The target is DNA-directed RNA polymerase subunit delta from Mycoplasmatota.

Target sequence: MKTMVDVAIEYLNSHGQDNFENIFTAVKKEFQEKWQNEAKKNNLTMEEILVKKTGEFYKLLTVYAKFTHLGNNEWDLSYIEK

Starting antibody Fv, numbered sequentially along each chain: VH: QVQLVQSGAEVKKPGSSVKVSCKASGGNLFDGPPSWVRQAPGQGLEWMGWIFVGINYKNYAQKFQGRVIITADESSNTAYMELNSLKSEDTAVYYCAKELLDDDDEDDDDFYHALAIWGQGTMVTVSS VL: DIVLTQTPLSLPVSLGDQASISCRSSQSLLDSDGDTDLHWYLQKPGQSPKLLIYKVSNRFSGVPDRFSGSGSGTDFTLKISRVEAEDLGVYFCSQDDYSLRTTFGAGTKLELK

In silico complex, binder last:
Amino acid sequence: MKTMVDVAIEYLNSHGQDNFENIFTAVKKEFQEKWQNEAKKNNLTMEEILVKKTGEFYKLLTVYAKFTHLGNNEWDLSYIEK
Amino acid sequence: QVQLVQSGAEVKKPGSSVKVSCKASGGNLFDGPPSWVRQAPGQGLEWMGWIFVGINYKNYAQKFQGRVIITADESSNTAYMELNSLKSEDTAVYYCAKELLDDDDEDDDDFYHALAIWGQGTMVTVSS
Amino acid sequence: DIVLTQTPLSLPVSLGDQASISCRSSQSLLDSDGDTDLHWYLQKPGQSPKLLIYKVSNRFSGVPDRFSGSGSGTDFTLKISRVEAEDLGVYFCSQDDYSLRTTFGAGTKLELK
């Protein structure tokens, strides 16, 4: 099953470094239907579930050595990942 | 090891404001959303809000909406909590706290917001 | 807001007793992925709270195995198999409302008879 990290790696491999918002837009596009269903099941608005998912994704970028913060809100895959 | 150090105790008059600082060492305070929690003397814990700088979002408990402002200074690794229009009921110890980000797997859904790391607390006394 | 109700509010014990603390949620904490973000803290006199148990049953680093957590849905329990003097203090449960906001129970004071 494809994860948010998998989508981010695919995005960065094909587009190069990018800002957080653009990378997450690709992630959101992949999971939008799943997250809409999750929001309904948990009695959440779509805005509320997006806060959770955006926060989880940011934490993944900061904790995993696969990603490097380049400054100025730019992210790329770490050199060791390539 | 991440440590959170808060600013010193304050004595305030009703109607004034207080701003408490929380500085992290040994790690990035803003890798997730630091929270502010208060405790009135002899009472329980009361979550006030968090700031998630990386996603440009703040969330406040409904009780504190309109009186609390949580801000961040990433360059100094410091968060701030300002509480306005102080009342005697605001006499409390104010804590900053954060989760410990530790995900052994590369899965993207196994974070928890348990507050593993706490500051030492800041006593704020509101009296006339 | 999700309300957490702890019982009892005060739990007098003798050292070596088993202790059991209940936390009941106003609504189910089971999310659609099968996760439950219910956590337990201990606050000893004059100290900041310390994390004991996260996600119902997981002991945080350094927490003795005499502490155990259990429960599901709306009903959760913290157990101490043999109370020691260092375990005295106030226990809080918490939940994080799907990563949006935290609420705490009112606390249970574990104290000597």

Every structure and binding outcome here comes from computation rather than experiment.

## Trial 1

Problem: Heavy-chain F30 grazes target Y58, and heavy-chain Y57 rests against target V51. Make a call on F30S with Y57K: keep, cut, or indifferent?

Solution: Cut; predicted binding worsens sharply, so the starting design remains the reference. S30 still grazes the target, but K57 finds no lasting contact, and heavy-chain E99 stops packing against target K59. Lysine probably covers valine less well than an aromatic ring.

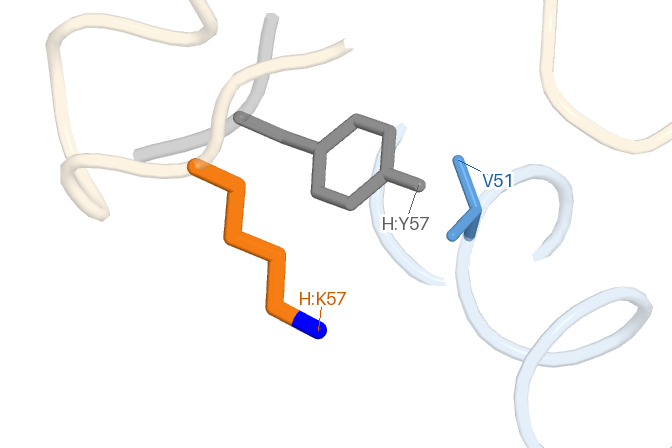
Heavy-chain Y57K beside target V51, with the old side chain gray, the new orange and the target blue. Only one of the repeated predictions is pictured each time, with dashes for its possible hydrogen bonds; the text follows the consensus of the predictions, so the two can differ.

## Trial 2

Problem: Heavy-chain E99 forms a salt bridge with target K59, while heavy-chain E106 brushes target K66. After E99D and E106F, does the antibody bind more or less avidly?

Solution: Far less avidly, by prediction. F106 meets target Y64, but the pose shifts, and D99 and heavy-chain F52 lose target K59. Aspartate may be too short to bridge.

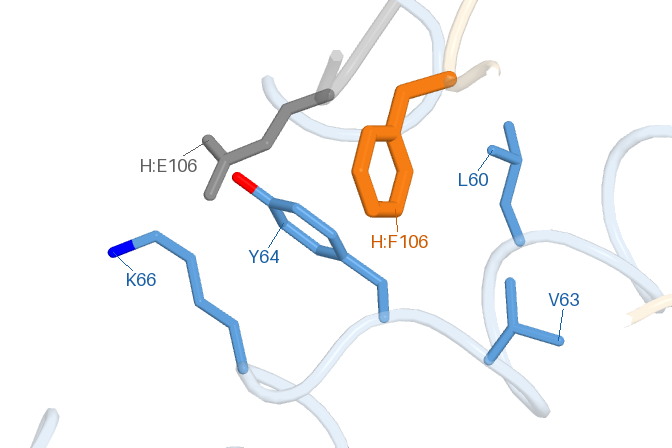
Heavy-chain E106F with target L60, V63, Y64 and K66.

## Trial 3

Problem: Heavy-chain D31 lightly touches target Y58, K59 and T62; heavy-chain P33 skims that same lysine. Compared with the reference, do D31P and P33A improve binding?

Solution: Yes, modelled binding improves, and this becomes the reference. In a shifted pose, P31 sits against target Y58 and T62, while A33 holds no contact. Heavy-chain F30 gains target T62, H69 and W75. This new packing plausibly outweighs contacts lost by heavy-chain F52 and I55.

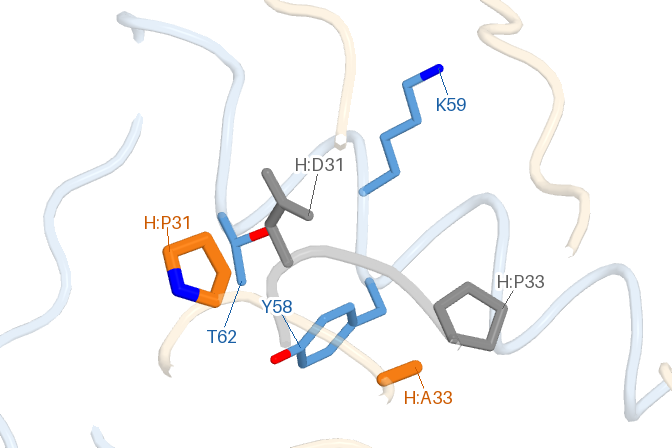
Heavy-chain D31P and P33A with target Y58, K59 and T62.

## Trial 4

Problem: Heavy-chain E106 now grazes target Y64, and heavy-chain H113 has no stable target contact. Do E106L and H113F make a better binder?

Solution: Yes, they are predicted to, and both join the reference. L106 leans on target V63, F113 stays unengaged, and light-chain Y98 picks up packing with target N42. Pairing leucine with nonpolar valine may help, though neither change is tested alone.

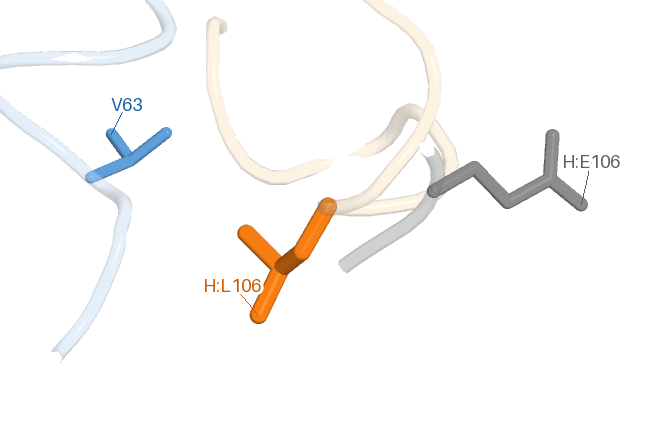
Heavy-chain E106L near target V63, with the old binder overlaid on the new pose.

## Trial 5

Problem: Heavy-chain D108 brushes target K59, and light-chain D33 lies near the similarly charged target E38. What do D108E and D33N do to affinity?

Solution: Nothing meaningful; computed affinity holds steady, and the reference stays. E108 makes a backbone hydrogen bond with target K59, and N33 removes the like-charge pairing. These apparent gains may simply be too small to matter.

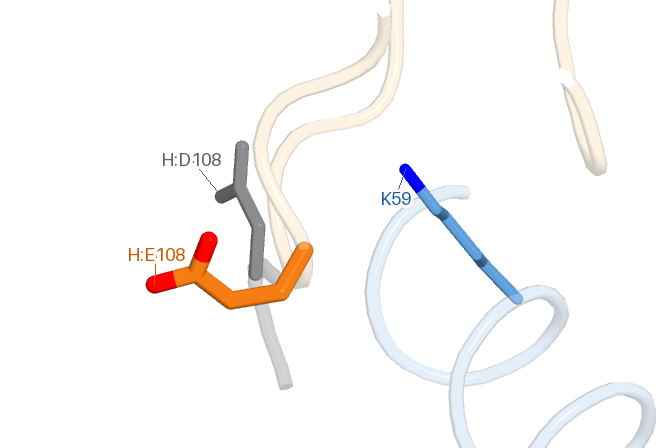
Heavy-chain D108E beside target K59.

## Trial 6

Problem: Heavy-chain L101 nestles against target K59 and V63; light-chain S99 skims target E48 and V51. For L101K with S99G, is it keep, cut, or indifferent?

Solution: Cut; predicted binding worsens. K101 disengages, and G99 only grazes target V51. The pose moves, separating heavy-chain W50 from target V51 and breaking heavy-chain D110's salt bridge to target K52. A charged side chain likely suits leucine's packing site poorly.

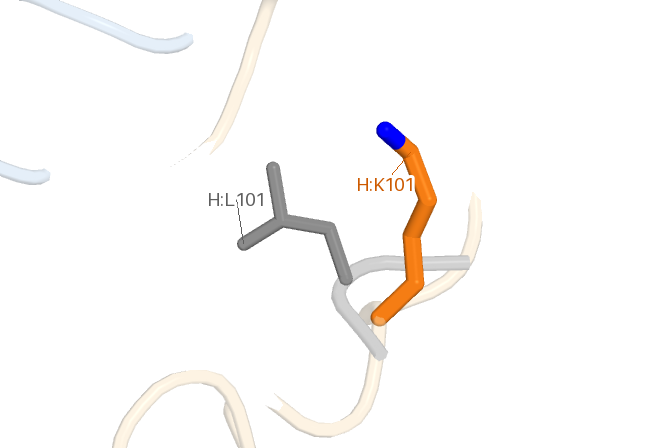
Heavy-chain L101K, with the old binder overlaid on the new pose.

## Trial 7

Problem: Heavy-chain G54 just reaches target N73, while heavy-chain D104 has no regular target partner. After G54H and D104A, is binding more or less avid?

Solution: Much less avid, the prediction suggests. A104 remains unengaged. H54 presses on target Y58, H69 and W75, the very contacts heavy-chain F30 and P31 lose. Histidine may be crowding out better-placed neighbours.

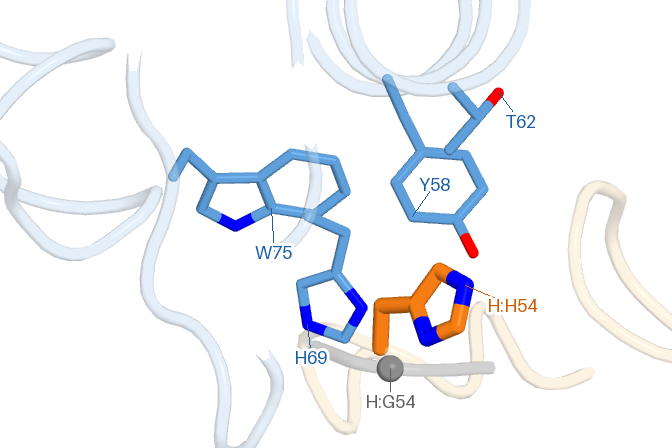
Heavy-chain G54H with target Y58, T62, H69 and W75.

## Trial 8

Problem: Heavy-chain G32 makes a backbone hydrogen bond with target Y58, and light-chain D97 brushes target K52. Does the version with G32Q and D97N bind better than the reference?

Solution: No, modelled binding declines steeply. Q32 loses the bond and merely grazes target K59; N97 touches as before. The shifted pose gains contacts around target K59 but loses heavy-chain W50's packing and heavy-chain D110's salt bridge. The loop may need glycine's small size or flexibility.

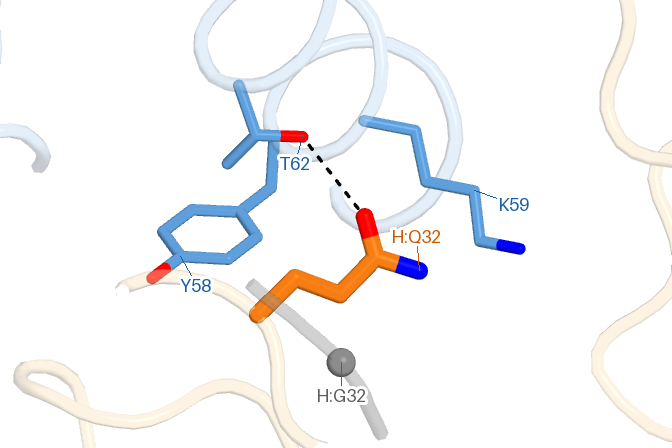
Heavy-chain G32Q with target Y58, K59 and T62.

## Trial 9

Problem: Heavy-chain L101 covers target K59 and V63, and light-chain S99 lightly meets target E48 and V51. Do L101D and S99N make a better binder?

Solution: No, a worse one is predicted. N99 keeps its faint contacts, but D101 holds none. Heavy-chain D110's salt bridge disappears, as do light-chain Y98's links to target E38 and I49. Either charge at heavy-chain 101 accompanies a decline, suggesting nonpolar packing matters there.

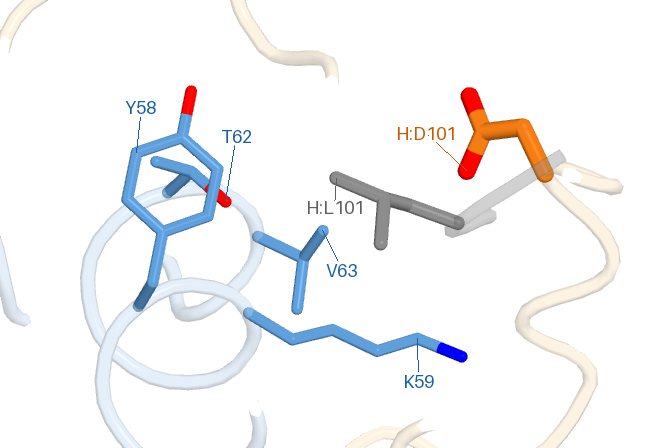
Heavy-chain L101D with target Y58, K59, T62 and V63.

## Trial 10

Problem: Heavy-chain L101 lies against target K59 and V63, while light-chain D37 forms a salt bridge with target K52. What do L101I and D37E do to affinity?

Solution: They lower predicted affinity. I101 retains only target K59, and both E37 and heavy-chain D110 lose their bridges to target K52. The changes preserve chemical character, so branching and length probably matter.

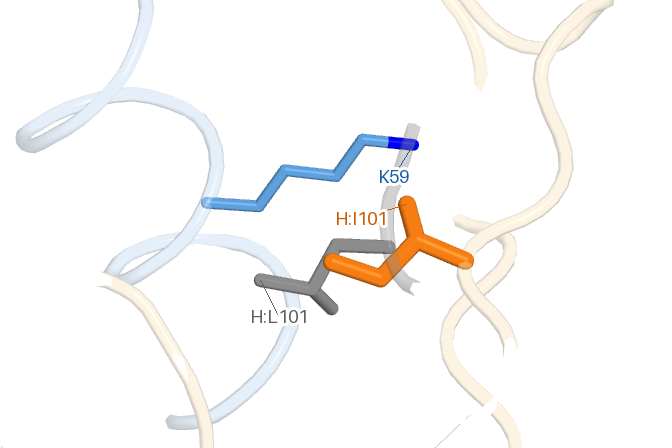
Heavy-chain L101I near target K59, with the old binder overlaid on the new pose.

## Trial 11

Problem: Heavy-chain I55 contacts target F20 and Y58. Heavy-chain F111 covers target G55 and E56, with a backbone hydrogen bond to target K52. Your call on I55P with F111G: keep, cut, or indifferent?

Solution: Cut; computed binding worsens greatly. P55 keeps both partners, but G111 only brushes target K59, and light-chain D37's salt bridge breaks. The missing ring is a likely cause, though proline could also strain its loop.

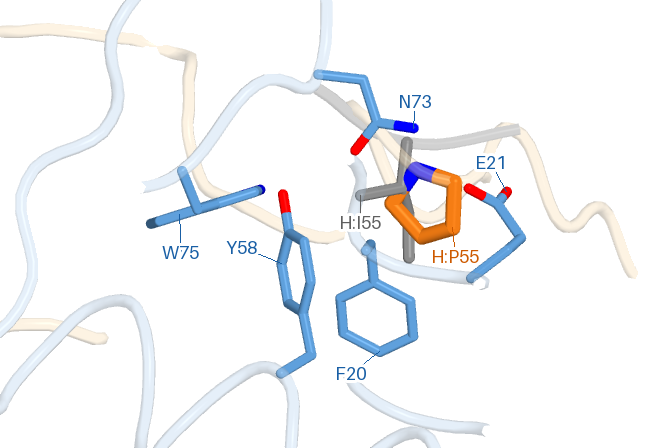
Heavy-chain I55P with target F20, E21, Y58, N73 and W75.

## Trial 12

Problem: Heavy-chain F52 rests on target G55 and Y58. Light-chain Y98 fits among target N42, L44, I49 and K52, hydrogen-bonding to target E38 and, backbone to backbone, K52. After F52S and Y98N, does the antibody bind more or less avidly?

Solution: Far less avidly, by prediction. No reliable pose emerges, so the new contacts are unknown. Removing two aromatic rings plausibly strips away too much packing.

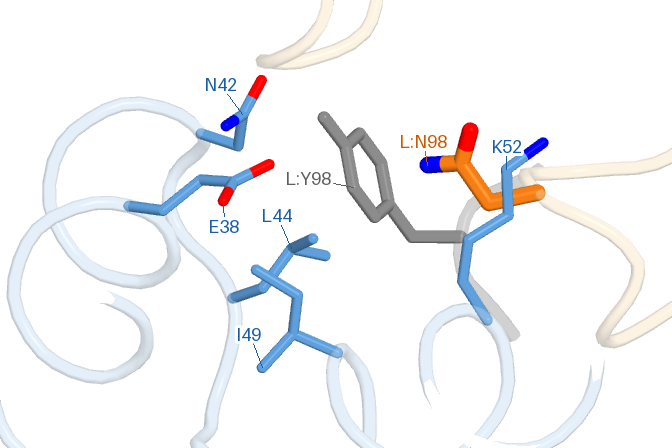
Light-chain Y98N overlaid on the earlier pose, with target E38, N42, L44, I49 and K52.

## Trial 13

Problem: Heavy-chain F52 and F111 share target G55 and also cover target Y58 and E56, respectively. Against the reference, do F52Y and F111P improve binding?

Solution: No, predicted binding falls heavily. Y52 preserves its packing, but P111 loses hold, and the bonds from heavy-chain D110 and light-chain Y98 to target K52 vanish. Proline, lacking an aromatic ring and a backbone NH, may disrupt this loop.

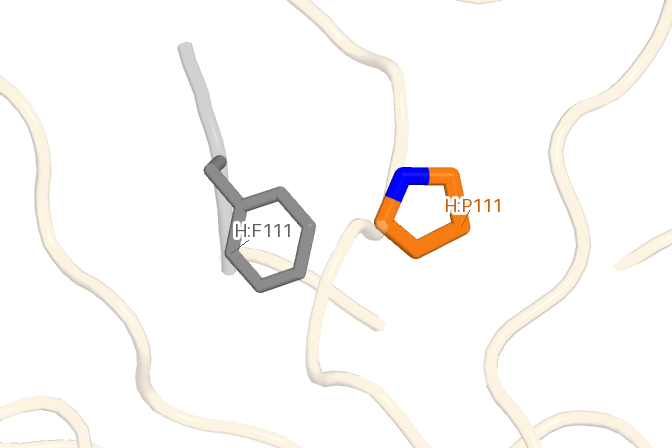
Heavy-chain F111P, with the old binder overlaid on the new pose.

## Trial 14

Problem: Heavy-chain D108 skims target K59; heavy-chain F111 engages target K52, G55 and E56. Do D108Y and F111H make a better binder?

Solution: No, a worse one is expected. Y108 grazes target E56. H111 keeps the packing and hydrogen-bonds to target G55's backbone, but several bonds to target K52 go. Retaining a flat ring may explain the milder decline than with glycine or proline.

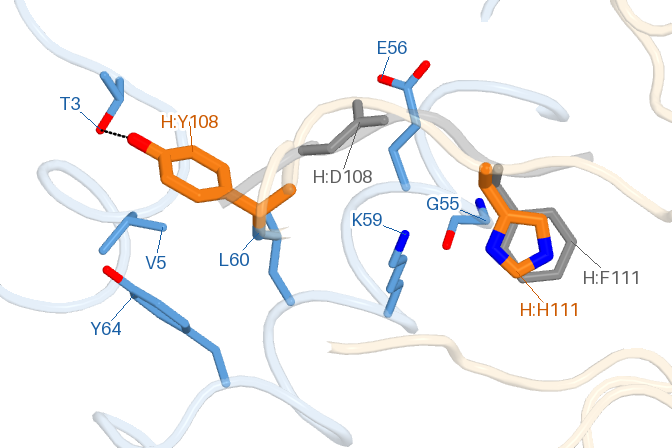
Heavy-chain F111H and D108Y with target residues including G55, E56 and K59.

## Trial 15

Problem: Heavy-chain F52 lies over target G55 and Y58, and heavy-chain G54 brushes target N73. What do F52H and G54L do to affinity?

Solution: They lower computed affinity drastically. The pose is too uncertain for contacts to explain why. Bulk at heavy-chain 54 may again cause crowding, and the more polar ring at 52 could contribute.

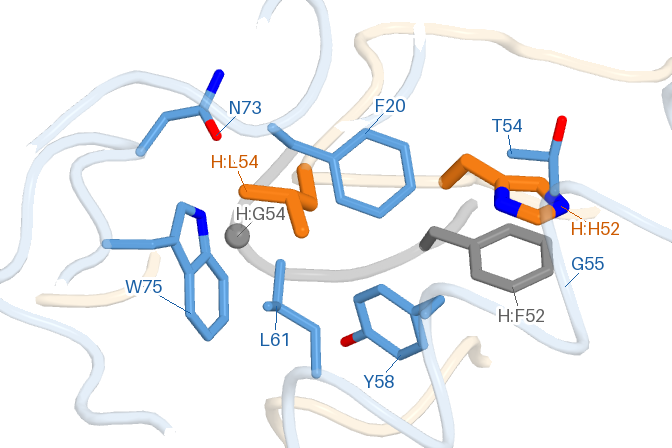
Heavy-chain G54L and F52H overlaid on the earlier pose, with target residues including G55, Y58 and N73.

## What the predictions favor

The best design comes from trial 4 and carries heavy-chain D31P, P33A, E106L and H113F. It is predicted to bind far better than the start, with a confidently modelled interface.

Final sequence: VH: QVQLVQSGAEVKKPGSSVKVSCKASGGNLFPGAPSWVRQAPGQGLEWMGWIFVGINYKNYAQKFQGRVIITADESSNTAYMELNSLKSEDTAVYYCAKELLDDDDLDDDDFYFALAIWGQGTMVTVSS VL: DIVLTQTPLSLPVSLGDQASISCRSSQSLLDSDGDTDLHWYLQKPGQSPKLLIYKVSNRFSGVPDRFSGSGSGTDFTLKISRVEAEDLGVYFCSQDDYSLRTTFGAGTKLELK

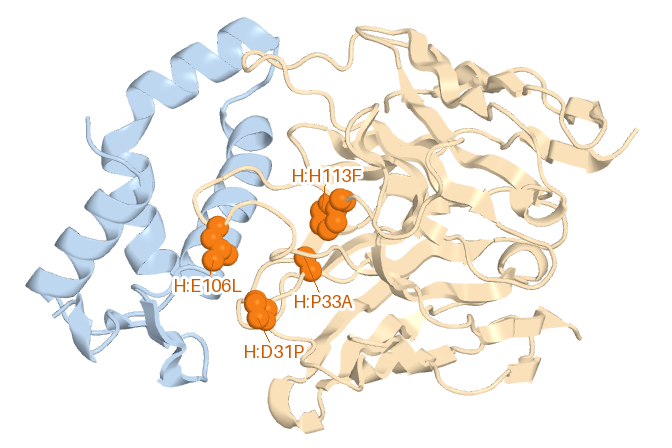
The final complex, with the target pale blue, the binder pale orange and changed side chains as orange spheres.

The predictions favor aromatic and nonpolar side chains along the target's helical surface. Heavy-chain W50 and Y57 cover target V51, heavy-chain F52 and F111 cover target G55, and heavy-chain P31 and I55 meet target Y58. Heavy-chain F30 reaches target T62, H69 and W75, while leucines at heavy-chain 101 and 106 share target V63.

Around target K52, they favor aspartates at heavy-chain 110 and light-chain 37 for salt bridges, and light-chain Y98 for both packing and hydrogen bonding.

They disfavor enlarging heavy-chain G32 or G54, placing charge at heavy-chain 57 or 101, and removing interface aromatic rings. Because every trial pairs two changes, each single-position preference remains an inference.